Scientist: The target is Staphylococcus heptaprenyl pyrophosphate synthase subunit A: MEHTYQILEQQINQRLSQLHKPSNIHISTKLSQTLDQLNIPLLAKLACLSIDTSMKHLDRVSYDGYERDAILIGDLLSAHYYTLLSELKAPHFQLKMSEAIVRINELKSQIQHQYKVMKQPELVDAIYHIETLLLQQILDVYIPNEDPQQYLHSFILKLDCSDLRYLGHLKSDDLKHLLQLLKNIKYNEV

The starting minibinder is: MDIELNKKLLEIAIENLKRILERLEDGGGDYYKAYVEVMKEIRDIERRIVDEEEREERRRRRER

Predicted starting complex, target first:
């Protein structure tokens, strides 16, 4: 079923066992399913999934106010990401991923401090990029001759409110509305 | 040569990221902004590595 999910889970659980820490890692099944559809290097898929998981655990630092375990798990997944990249040996891909990571966190910072003055289309656009920029780099580097929207749109349609932890300050109904707007972005491919 | 130096600098920058992340729990500051600043350092080193590899490839082609 989830080939990349199981592999990453096993790799990280092995590292956590060596540190005598409980393994409670929340890996995106939706991103893993999308990555599993791609005919690209396994190491690139695992690196993408690892840094995505890292950033999602670290979102708890910004919104949940503590979290020593979230910091530890986020650090571990970030370190694992660089281990995978060192094996992949694709500096151009690594650079593009770092550019995406910078932009994703700039957007999360903007949302954290400015969501009250962001207009709804601006906020939806920010969410779209936060959720898709990693996948965009993979598609651009490894599948440049295919229309990326088929994978990006399919991925966006899989999202639910629990995937948007960087919007934790919003009421449930507002979050559902934004998610619906995000899914209704028109790709006029018919 | 220059590639190996930048790889070592990259390792140091990545280790600095780890230390920054570990310290944010105490400060209550903007985690995302701090993370962005460290990631920009990593990106800049990665850019130099890519540029040096491209320069080395072009030089190899000219010398043939």
């Amino acid at each position: 079923m989830e080939h990349t999910y199981q592999i990453l889970e096993q790799q990280i659980n092995q590292r956590l066992s060596q540190l005598h820490k409980p393994s409670n890692i929340h890996i995106s099944t939706k991103l893993s399913q999308t990555l599993d559809q791609l005919n690209i290097p396994l190491l690139a898929k695992l690196a993408c999934l690892s840094i995505d998981t890292s950033m999602k655990h670290l979102d708890r630092v910004s919104y949940d106010g503590y979290e020593r375990d979230a910091i530890l798990i986020g650090d571990l997944l970030s370190a694992h990401y660089y281990t995978l990249l060192s094996e992949l040996k694709a500096p151009h891909f690594q650079l593009k991923m770092s550019e995406a990571i910078v932009r994703i966190n700039e957007l999360k910072s903007q949302i954290q401090h400015q969501y009250k003055v962001m207009k709804q289309p601006e906020l939806v656009d920010a969410i779209y990029h936060i959720e898709t920029l990693l996948l965009q780099q993979i598609l651009d580097v490894y599948i440049p001759n295919e229309d990326p929207q088929q994978y990006l749109h399919s991925f966006i349609l899989k999202l639910d409110c629990s995937d948007l932890r960087y919007l934790g300050h919003l009421k449930s109904d507002d979050l559902k509305h934004l998610l619906q707007l995000l899914k209704n972005i028109k790709y006029n491919e018919v | 040569m220059d590639i190996e130096l930048n790889k070592k600098l990259l390792e140091i920058a990545i280790e600095n990221l780890k230390r920054i992340l570990e310290r944010l729990e105490d400060g209550g500051g903007d985690y995302y902004k701090a993370y962005v600043e460290v990631m920009k350092e990593i990106r800049d080193i990665e850019r130099r590595i890519v540029d040096e590899e491209e320069r080395e490839e072009r030089r190899r082609r000219r010398e043939r």

Colleague: Every structure and binding outcome here is computed rather than measured.

Scientist: Would the N6L+Y31F candidate outcompete the starting design for the target?

Colleague: Yes, the predictions suggest it would, and it becomes the running best. In the binder's second helix, Phe31 rests against target Leu58 and Val61 as Tyr31 did, and shedding the hydroxyl may suit that nonpolar patch. Position 6, in the first helix, makes no lasting target contact either way. The contacts don't show which edit helps.

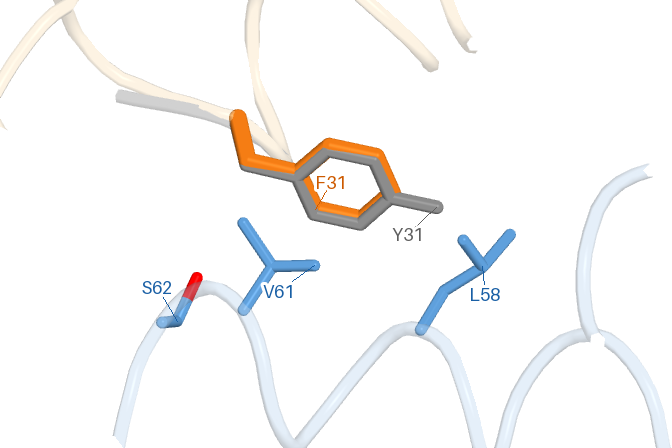
Y31F beside target Leu58, Val61 and Ser62, with the old side chain gray, the new one orange and target residues blue. These views use one predicted model apiece and draw its polar contacts as dashes; a bond that most other predictions lack is treated as absent in the text.

Scientist: Should L24Q+Y35H be considered a gain-of-binding candidate?

Colleague: No, predicted binding is neutral, so the running best stays. Binder Tyr35, in the second helix, lies against target Ile101 and Asn105. Histidine gives up Ile101 but hydrogen-bonds to Asn105, possibly an even trade. First-helix position 24 only grazes the target with either side chain.

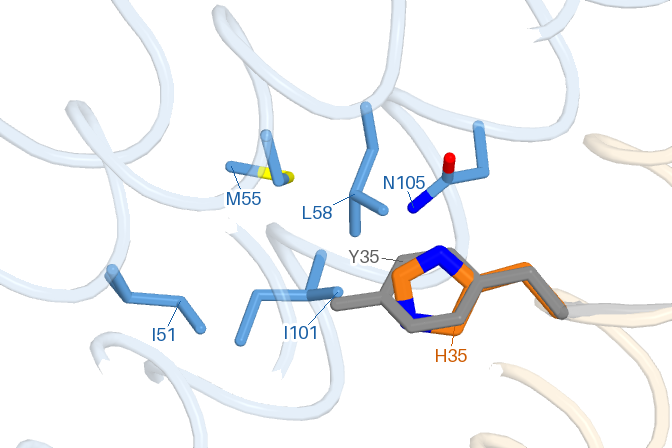
Y35H with target Ile101 and Asn105.

Scientist: What does L24F+I42G do to target engagement?

Colleague: It probably weakens it, and both edits are dropped. Binder Phe24 reaches target Val61, but Gly42 loses isoleucine's light touch on target Tyr82 and Ser98. The pose shifts, pulling binder Leu21 off target Leu58 and Asp75. Glycine may loosen the second helix, or the new ring may displace the first.

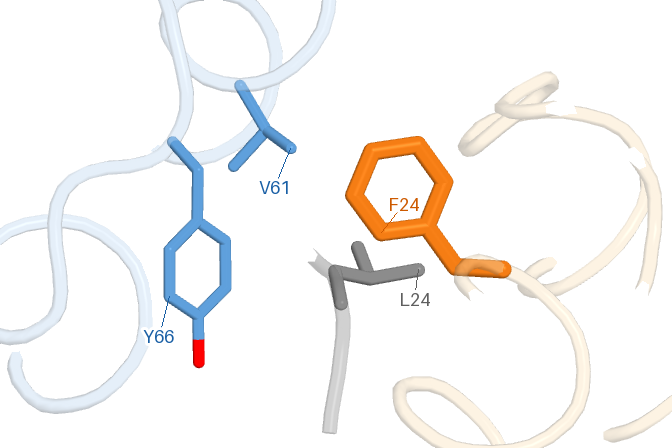
L24F near target Val61 and Tyr66, with the old binder laid onto the new pose.

Scientist: True or false: E25D+R47Q binds less tightly than the running best.

Colleague: False; modelled binding is roughly equal, and neither edit is kept. In the second helix, Gln47 retains arginine's contact with target Leu95 but loses its salt bridge to Glu99, suggesting that bridge is dispensable. At the binder's position 25, in the first helix, either acid merely brushes the target.

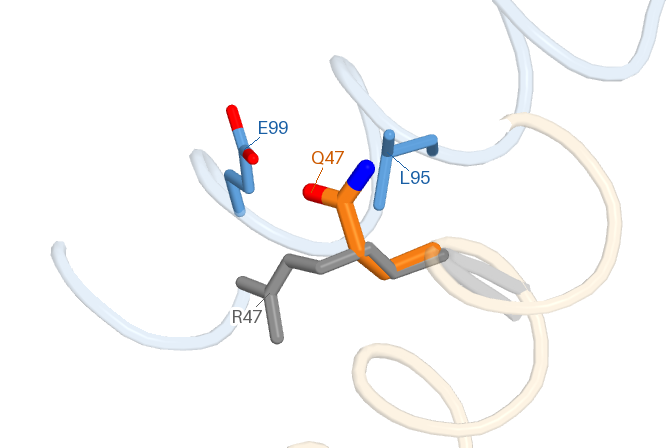
R47Q with target Leu95 and Glu99.

Scientist: How should I14L+Y32A rank against the running best?

Colleague: Far below it in predicted binding. Binder Tyr32, early in the second helix, hydrogen-bonds to target Asp59 and nestles among Ser62, Tyr63, Asn105, Lys108, Ser109 and Gln112. Alanine only skims Tyr63. First-helix Leu14 keeps isoleucine's contact with target Tyr82, so the missing ring is the likelier cause, though neither edit is tested alone.

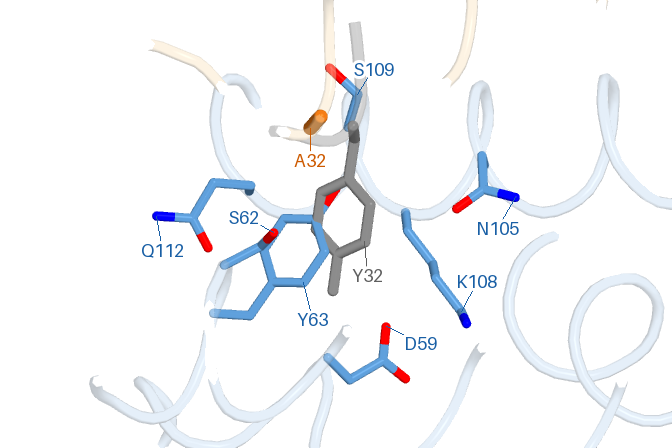
Y32A among target Asp59, Ser62, Tyr63 and Asn105.

Scientist: Would K18E+Y35F outcompete the running best?

Colleague: Plausibly not; they look evenly matched in the models, so nothing changes. Binder Phe35 preserves the contacts with target Ile101 and Asn105, suggesting the hydroxyl is optional. The charge reversal at first-helix position 18 may matter little because both side chains scarcely reach target Asp75 and Ala79.

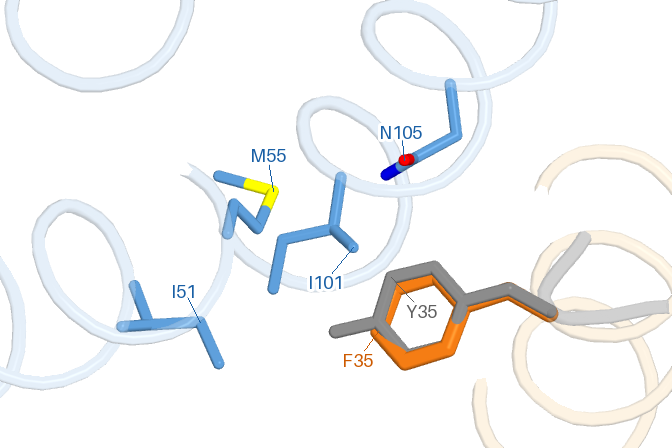
Y35F with target Ile101 and Asn105.

Scientist: Does L10F+E46R count as a gain of binding?

Colleague: No, it is predicted to lose binding. Binder Glu46, in the second helix, hydrogen-bonds to target Gln94 and Ser98; arginine keeps only the Gln94 bond. First-helix Leu10 grazed target Gln94, whereas Phe10 meets target Leu19. The pose moves, and binder Ile14 and Leu21 lose their contacts. Either bulkier side chain could be responsible.

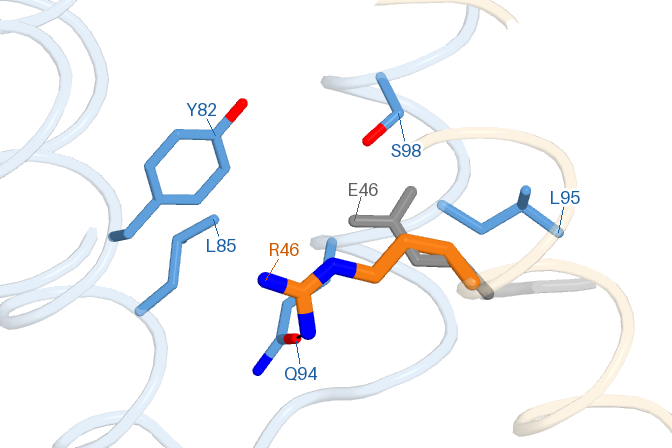
E46R with target Gln94, Leu95 and Ser98.

Scientist: Predict the consequence of M39L+E46I for target engagement.

Colleague: Probably weaker engagement. Binder Ile46 still lies against target Gln94 and Leu95, but its nonpolar side chain cannot hydrogen-bond. Midway along the same helix, Leu39 keeps target Ile101 yet misses Ser98, which the longer methionine reached. Both losses may contribute.

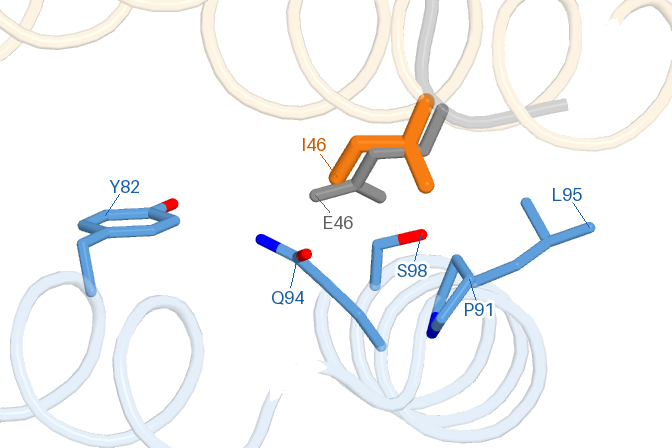
E46I with target Gln94, Leu95 and Ser98.

Scientist: True or false: D30Y+Y32W binds less tightly than the running best.

Colleague: True, according to the predictions. Binder Trp32 hydrogen-bonds to target Ser62 instead of Asp59 and loses Lys108, Ser109 and Gln112, so a larger ring seems to fit less well. In the binder's loop, Tyr30 also gives up aspartate's faint contacts with target Ser109, Gln112 and His113.

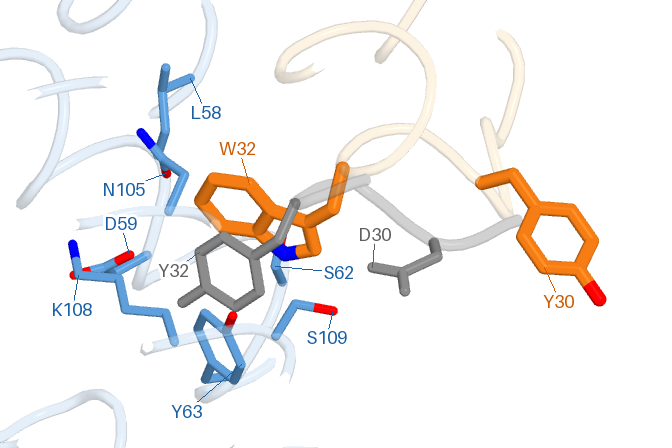
Y32W and D30Y near target Asp59, Ser62, Lys108 and Ser109.

Scientist: Where does V36D+R43S rank against the running best?

Colleague: Below it in computed binding. Both edits sit in the second helix. Binder Val36 fitted against target Asn105 and Glu106, whereas aspartate puts a negative charge near Glu106, which probably repels it. Ser43 is too short to retain arginine's close contact with target Ser98 and Glu99.

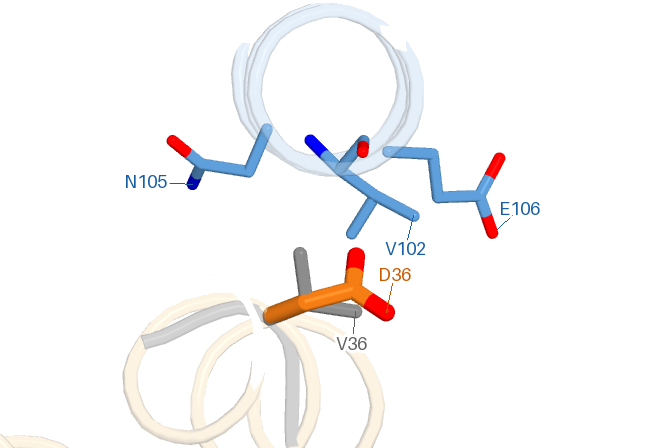
V36D with target Val102, Asn105 and Glu106.

Scientist: Would L24H+E46R outcompete the running best?

Colleague: Plausibly not; the predictions put them about even, and the running best stands. Binder Arg46 again loses the hydrogen bond to target Ser98, while His24 settles against target Tyr66, which leucine only brushed. Either that compensates, or arginine is tolerable and Phe10 contributed more to the earlier loss.

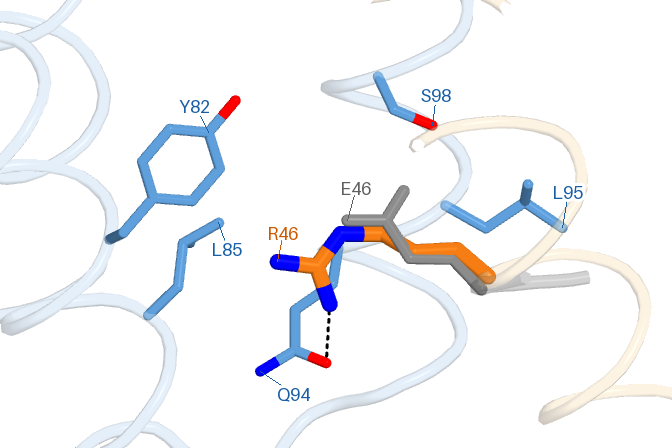
E46R with target Tyr82, Gln94 and Ser98.

Scientist: Should D30G+Y35A be considered a gain-of-binding candidate?

Colleague: No, it shows a large predicted loss. Binder Ala35 no longer reaches target Ile101 or Asn105, and Gly30 loses the loop's light contacts. Since histidine and phenylalanine were tolerated at 35, a ring there probably matters, although a more flexible loop could also hurt.

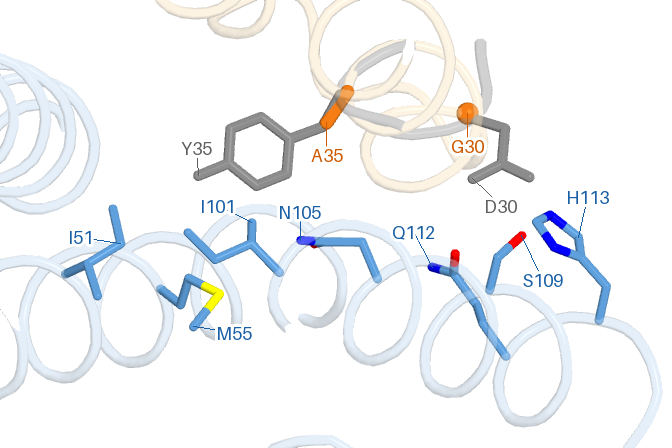
Y35A and D30G near target Ile101, Asn105, Gln112 and His113.

Scientist: What follows from E25L+E53Y for target engagement?

Colleague: Probably stronger engagement, and this becomes the running best. Binder Glu25 hardly reached target Tyr66, while leucine lies against Arg68 and Ile71, plausibly burying more nonpolar surface. Farther along the second helix, Tyr53 meets target Pro91 as glutamate did, and a ring may suit proline better. Neither edit can take sole credit.

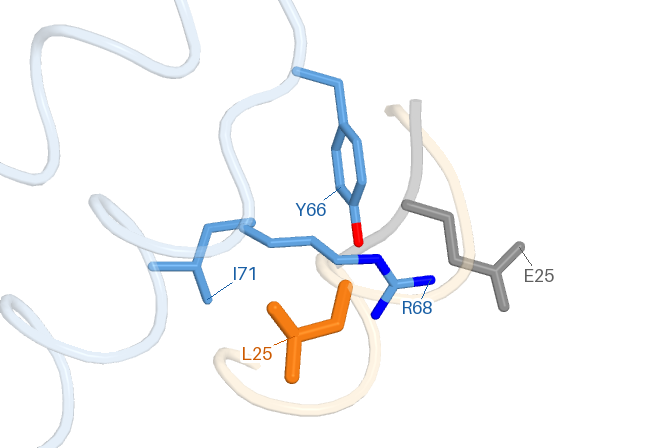
E25L near target Tyr66, Arg68 and Ile71, with the old binder laid onto the new pose.

Scientist: True or false: D30Y+V50M binds less tightly than the running best.

Colleague: True, it is modelled as weaker. In the second helix, Met50 touches target Pro91, His92 and Leu95 just as valine did, while binder Tyr30 again loses its slight hold on the target. These small changes don't clearly explain the drop, though D30Y has appeared in a weaker candidate before.

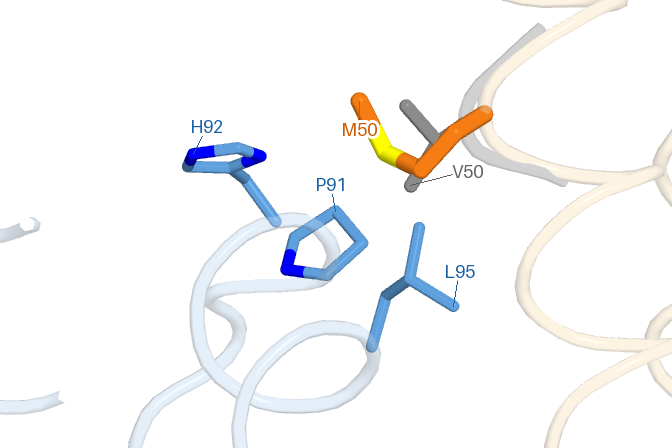
V50M with target Pro91, His92 and Leu95.

Scientist: How should L17F+R43L rank against the running best?

Colleague: Below it in predicted binding. First-helix Phe17 makes firmer contact with target Tyr82, and binder Leu43 adds target Leu95 to Ser98 and Glu99. However, binder Leu25, Met39 and Arg47 lose contact with target Arg68, Ser98 and Leu95, respectively. Added bulk may disturb the fit, or removing the positive charge beside Glu99 may be costly.

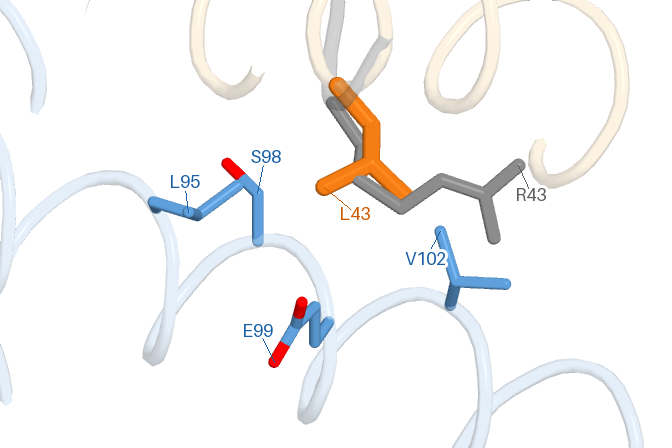
R43L with target Leu95, Ser98 and Glu99.

Scientist: Which design is best overall?

Colleague: The one carrying N6L+Y31F+E25L+E53Y. It has a confidently modelled interface and far better predicted binding than the start: MDIELLKKLLEIAIENLKRILERLLDGGGDFYKAYVEVMKEIRDIERRIVDEYEREERRRRRER

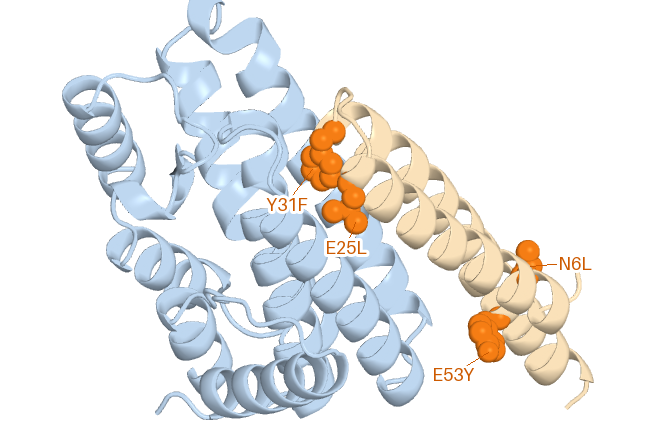
The final complex, with the target pale blue, the binder pale orange and side chains that differ from the start as orange spheres.

Scientist: What does this target want from a binder?

Colleague: The predictions favor a second helix anchored by rings: tyrosine at 32, reaching target Asp59, and tyrosine, phenylalanine or histidine at 35, beside target Asn105. They favor nonpolar side chains around these, with binder Phe31 on target Leu58 and Val61, Leu25 on Arg68 and Ile71, Val36 by Glu106 and Met39 on Ile101.

Farther along the binder, the best design keeps Arg43 near target Glu99 and Glu46 hydrogen-bonded to Gln94 and Ser98, with Val50 and Tyr53 against Pro91. Binder positions 18 and 47 look forgiving.

The models disfavor alanine at 32 or 35 most strongly. They also caution against tryptophan at 32, an acid at 36, glycine at 42, replacing Asp30 or Arg43, and phenylalanine at 10, 17 or 24. Because the edits come in pairs, each of these preferences remains an inference.